Scientist: An arginine on a target loop reaches all the way to the nanobody's framework. The target is an MmcQ/YjbR family DNA-binding protein from an unclassified Mumia, possibly just one domain.

Target: MAVIDDVRSLGSELERSYEVYVRGRLKFRVKQIVYVAFSLDERVMGFGFPKEERAGLVASAPNTFHLPSESDMRFSWVHADLAALDPREARELVVDAWRMVVPQKVSRAYDLIHPHGPG

Starting nanobody: QVQLQESGGGLVAAGGSLRLSCAASGNNLSILEGGWYRQAPGKERELVASIDFFGETDYADSVKGRFTISRDNAKNTVYLAMASLKPEDTAVYYCAAEVITTASGPDDLLIAKDYWGQGTQVTVSS

What surrounds that arginine?

Colleague: It is R23, numbering each chain sequentially rather than by an antibody scheme. The target's R25, K27 and R29 add positive charge, while its V34, F75 and W77 offer nonpolar surface. All structures and binding changes here are computed, not measured.

Scientist: In the first trial, does L32F+D52N improve binding, or is it a liability?

Colleague: It's predicted to be a large liability. In the binder's CDR1, F32 mostly loses leucine's contact with target K27. In CDR2, N52 still lies against target R25 but cannot form aspartate's salt bridge. Binder E33 also trades target R23 for K27. Losing the charge is a plausible cause, though neither substitution is isolated.

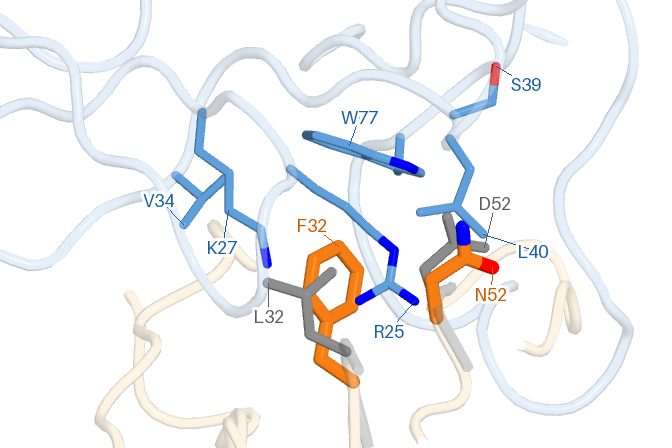
L32F+D52N near target R25 and K27, with old side chains gray, new ones orange and target residues blue. In every panel, a dashed line is a polar contact in that particular model; the text counts only contacts that most of the models share.

Scientist: Give a verdict on E33D: tighter, looser, or the same?

Colleague: Tighter, by prediction, so it becomes the incumbent. This CDR1 glutamate rests against target V22 and R23, forming a salt bridge with R23. Aspartate gives up the packing but bridges both R23 and K27, while binder S50 settles against R23. The shorter acid seems to fit better between these positive charges.

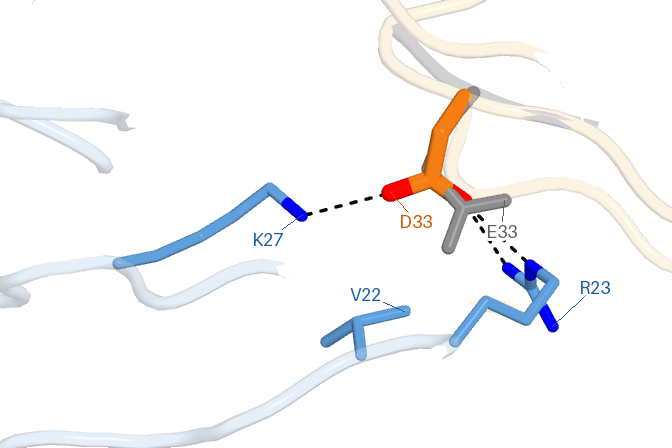
E33D beside target V22, R23 and K27.

Scientist: Is L110Y likely to harm binding?

Colleague: Yes, likely harmful, and the incumbent stays. This CDR3 leucine nestles against target V34, F75 and W77, with a backbone-to-backbone hydrogen bond to V34. Tyrosine keeps the side-chain contacts but loses that bond, and neighboring binder L109 leaves target V101. The bulky ring probably displaces the loop.

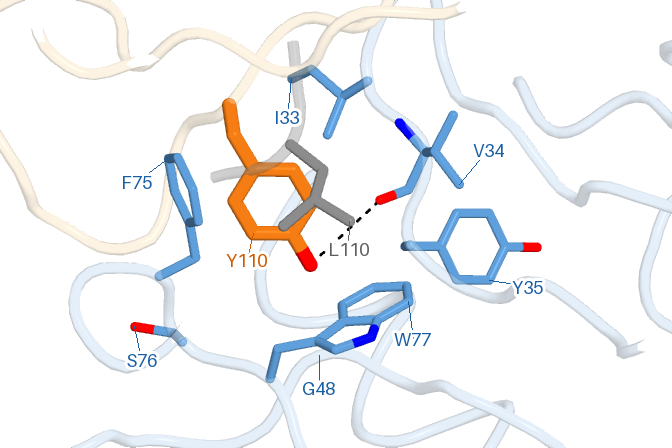
L110Y among target V34, F75 and W77.

Scientist: Could L109M+I111L cost the binder some of its grip?

Colleague: No, the predicted grip stays about as before. In CDR3, M109 keeps leucine's contacts with target I33 and V101 and adds Y35, G48 and M100. L111 leans on target Q32, which isoleucine only grazes. The wider contact brings no evident gain, so neither is kept.

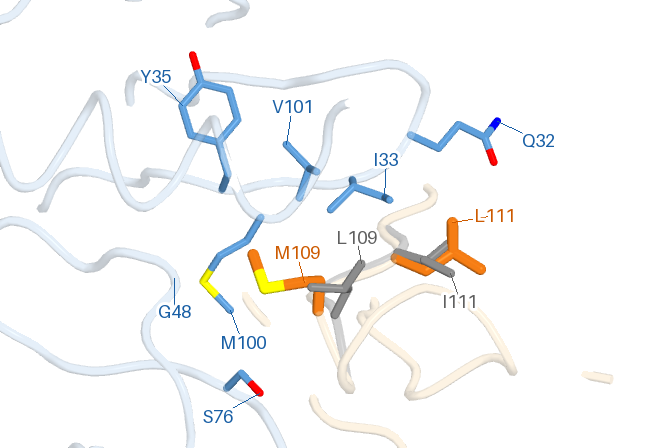
L109M+I111L near target Q32, I33, Y35, M100 and V101.

Scientist: What is expected of D108Y+K113N relative to the incumbent?

Colleague: Likely comparable, and the incumbent stands. In CDR3, Y108 loses aspartate's salt bridge to target K51 but still touches K51 and F75 and keeps the backbone bond to S76. N113 hydrogen-bonds to target Q32, where lysine simply rests. Either the bridge matters little or the new bond offsets its loss.

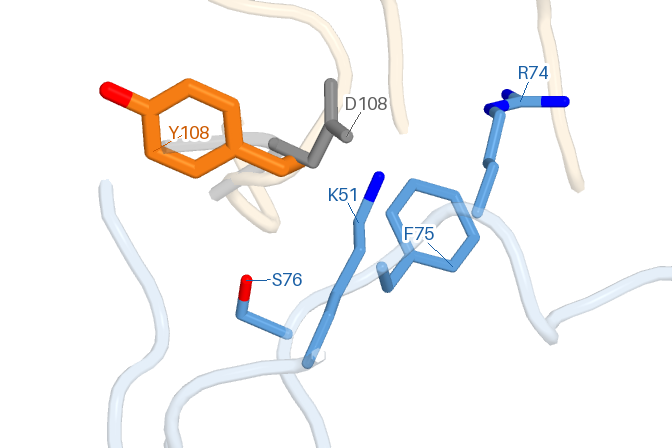
D108Y beside target K51, F75 and S76.

Scientist: Is A96L+L110I an improvement or a liability?

Colleague: A large predicted liability, so it is dropped. At the base of CDR3, L96 presses on target R23, which alanine only brushes, and framework Y37 loses its hydrogen bond to that arginine. I110 keeps the backbone bond to target V34 and contact with F75 and W77, but loses packing against V34. Crowding at R23 is one possible cause.

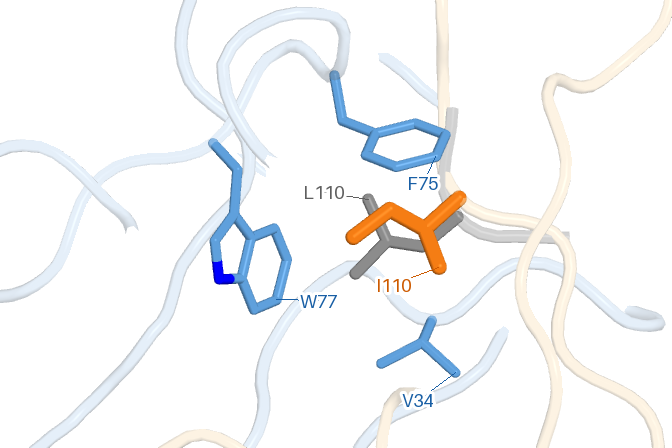
L110I with target V34, F75 and W77.

Scientist: Your verdict on E56N+A96W?

Colleague: Looser in the prediction, and not kept. In CDR2, N56 replaces a like-charge encounter with target D41 by a hydrogen bond, but surrenders glutamate's bonds to R25 and the L40 and D41 backbone. W96 pushes against target R23, and framework L47 loses contact there. Both larger residues at 96 accompany disruption around R23, though neither appears alone.

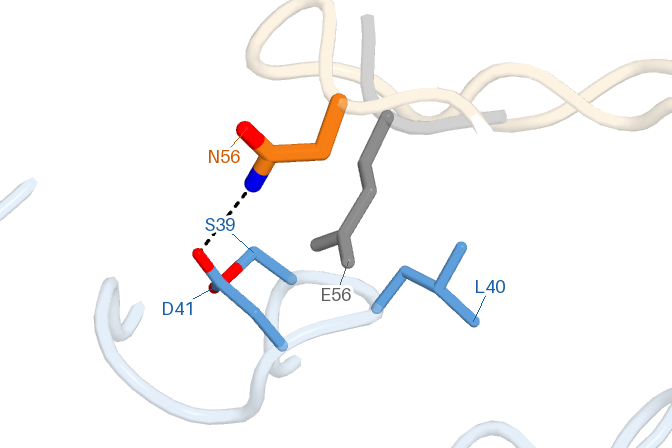
E56N beside target S39, L40 and D41.

Scientist: Is A97Y+I100P likely to be harmful?

Colleague: Yes, likely very harmful, so the incumbent holds. In CDR3, Y97 is as marginal to target R23 as alanine, and P100 touches target F75 as isoleucine does. CDR1 shifts, however: binder L29, S30 and L32 lose contacts with target R74, F75 and K27, respectively. Ring bulk or proline's constrained backbone may reshape the loops.

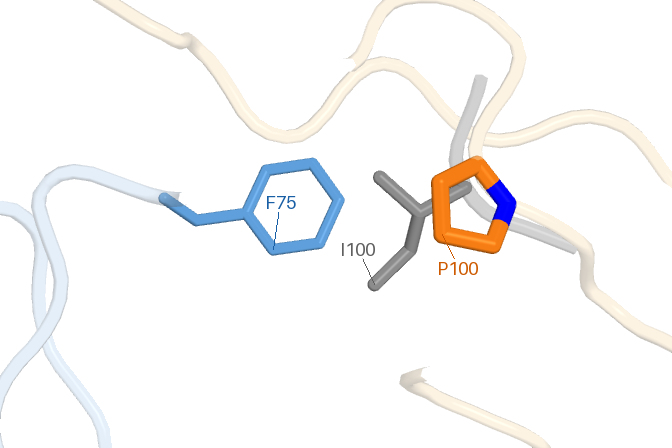
I100P against target F75.

Scientist: Could I100A+L110I loosen the grip?

Colleague: No, the modelled grip tightens, and this becomes the incumbent. A100 still touches target F75. I110 retains leucine's contacts with target V34, F75 and W77, including the backbone bond, while binder L32 leaves K27 and V34. These contacts don't explain the gain or apportion credit. Isoleucine is evidently tolerable here, which casts more suspicion on A96L earlier.

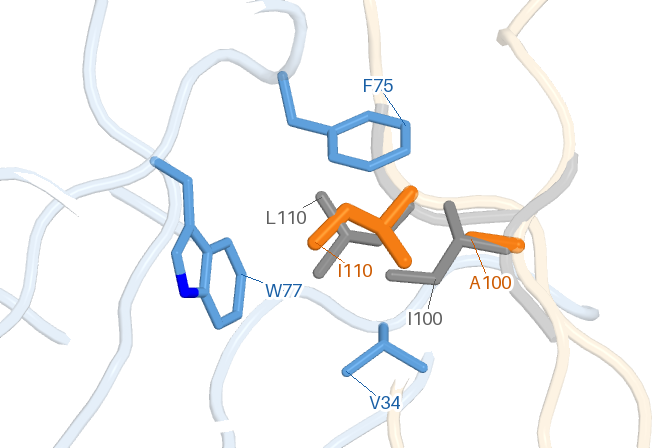
I100A+L110I with target V34, F75 and W77.

Scientist: What is the expected outcome of T57P+D58N?

Colleague: Likely impaired relative to the incumbent, which stays. In CDR2, P57 loses threonine's faint contact with target R25, while N58 rests on target L40 as aspartate does. Binder D52 and E56 lose hydrogen bonds to the L40 backbone, and D33 its bridge to K27. Proline may distort CDR2, or the missing charge may matter.

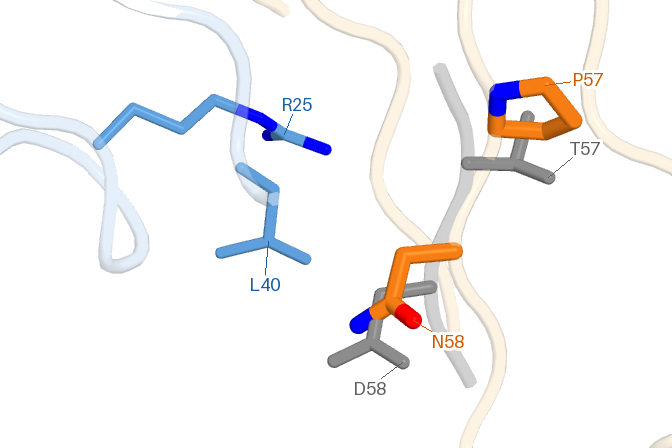
T57P+D58N near target R25 and L40.

Scientist: Does T57A improve binding or set it back?

Colleague: Neither; it's predicted to be neutral and isn't carried forward. Alanine, like threonine, only skims target R25, and binder D33 gains a backbone hydrogen bond to R23. Threonine's side chain seems to contribute little.

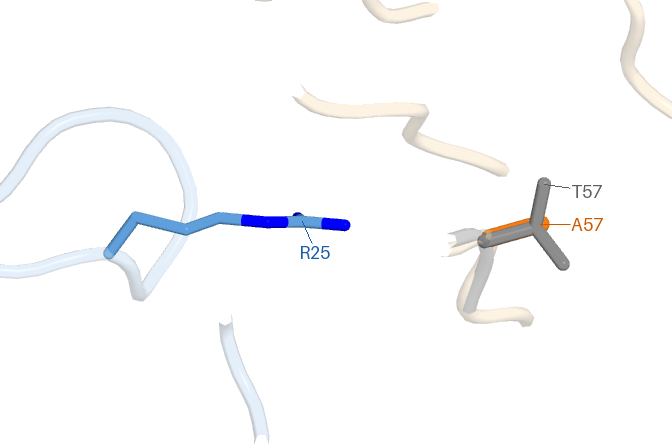
T57A near target R25.

Scientist: Tighter, looser or the same for D52N+D58G?

Colleague: Much looser, as modelled, so both are discarded. N52 loses the salt bridge to target R25 and the bond to L40's backbone, and G58 no longer holds L40. Binder Y37, L47 and S50 all lose packing against R23. Both trials containing D52N fare badly, suggesting the charge matters, although each includes another substitution.

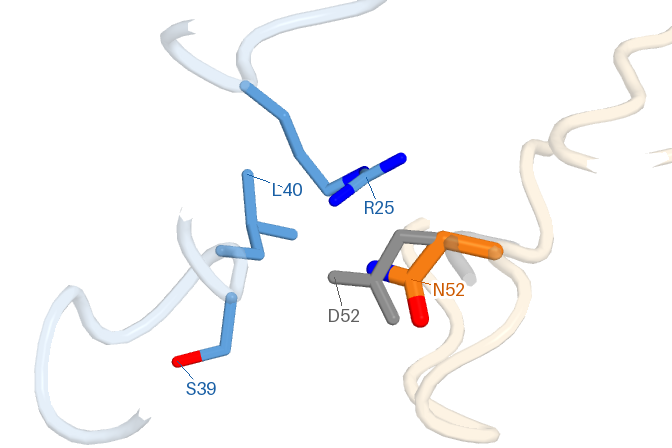
D52N with target R25, S39 and L40.

Scientist: Is A97K likely to hurt?

Colleague: Yes, likely harmful, leaving the incumbent in place. Lysine, like alanine, hardly reaches target R23, but binder D33 loses its salt bridge to K27. Added positive charge may be unwelcome here. Given the earlier result with tyrosine, bulk could also be the problem.

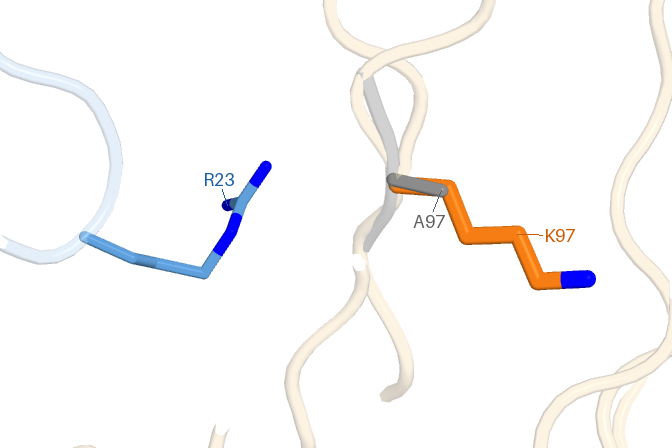
A97K near target R23.

Scientist: Could F53E+D114E cost some grip?

Colleague: No, the predicted grip tightens, making this the incumbent. In CDR2, F53 lies against target D72 and W77; glutamate instead hydrogen-bonds to W77 and H79, despite the like charge of D72. In CDR3, E114 preserves aspartate's salt bridge to target R23. The new bonds may outweigh the repulsion, but the longer acid at 114 could contribute too.

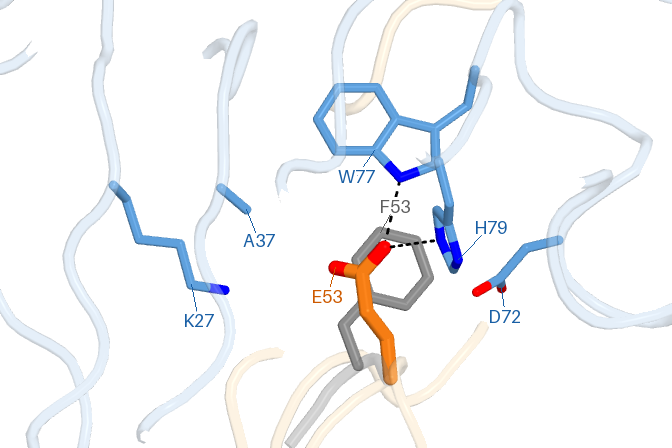
F53E among target D72, W77 and H79.

Scientist: What is expected of L109M+K113D against the incumbent?

Colleague: Likely comparable, so neither is adopted. M109 again extends beyond target I33 and V101 to Y35 and M100. D113 replaces lysine's packing against target Q32 with a hydrogen bond, while binder D108 loses contact with F75. Both substituted positions appear tolerant.

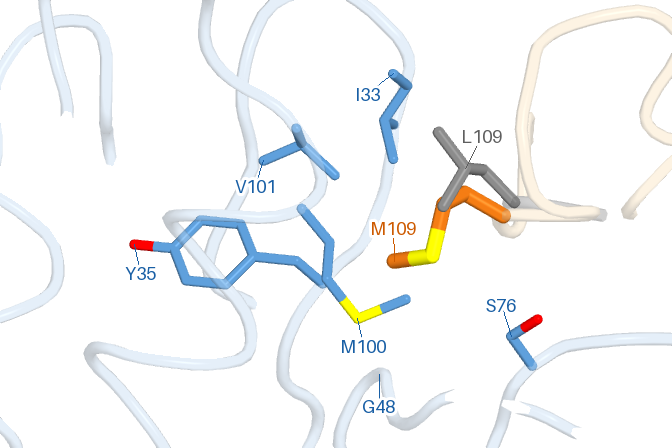
L109M among target I33, Y35, M100 and V101.

Scientist: Which design comes out best overall?

Colleague: The one carrying E33D+F53E+I100A+L110I+D114E. It is predicted to bind far better than the start, with a confidently modelled interface.

Final nanobody: QVQLQESGGGLVAAGGSLRLSCAASGNNLSILDGGWYRQAPGKERELVASIDEFGETDYADSVKGRFTISRDNAKNTVYLAMASLKPEDTAVYYCAAEVATTASGPDDLIIAKEYWGQGTQVTVSS

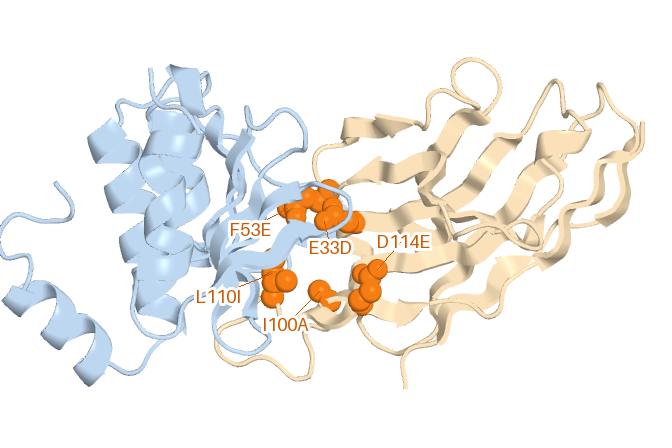
The final complex, with the target pale blue, the binder pale orange and side chains that differ from the start as orange spheres.

Scientist: So what does this target want from a binder?

Colleague: The predictions favor acids facing its basic patch: binder D33 at target K27, D52 at R25, E98 at K27 and R29, and E114 at R23. Binder Y37, L47 and S50 cradle R23, and small residues at 96 and 97 seem to preserve that region.

They also favor an aliphatic side chain at binder 110, against target V34, F75 and W77, with its backbone bond intact. Alanine suffices at 100, and glutamate at 53 suits target W77 and H79. Binder F54 covers the strand surface around target A37 and V44, though no trial varies it. Binder positions 108, 109, 111 and 113 look more permissive.

The predictions argue against tyrosine at 110 and lysine at 97. On evidence from paired substitutions only, they also disfavor neutralizing D52, E56 or D58, enlarging A96, and placing proline at 57 or 100.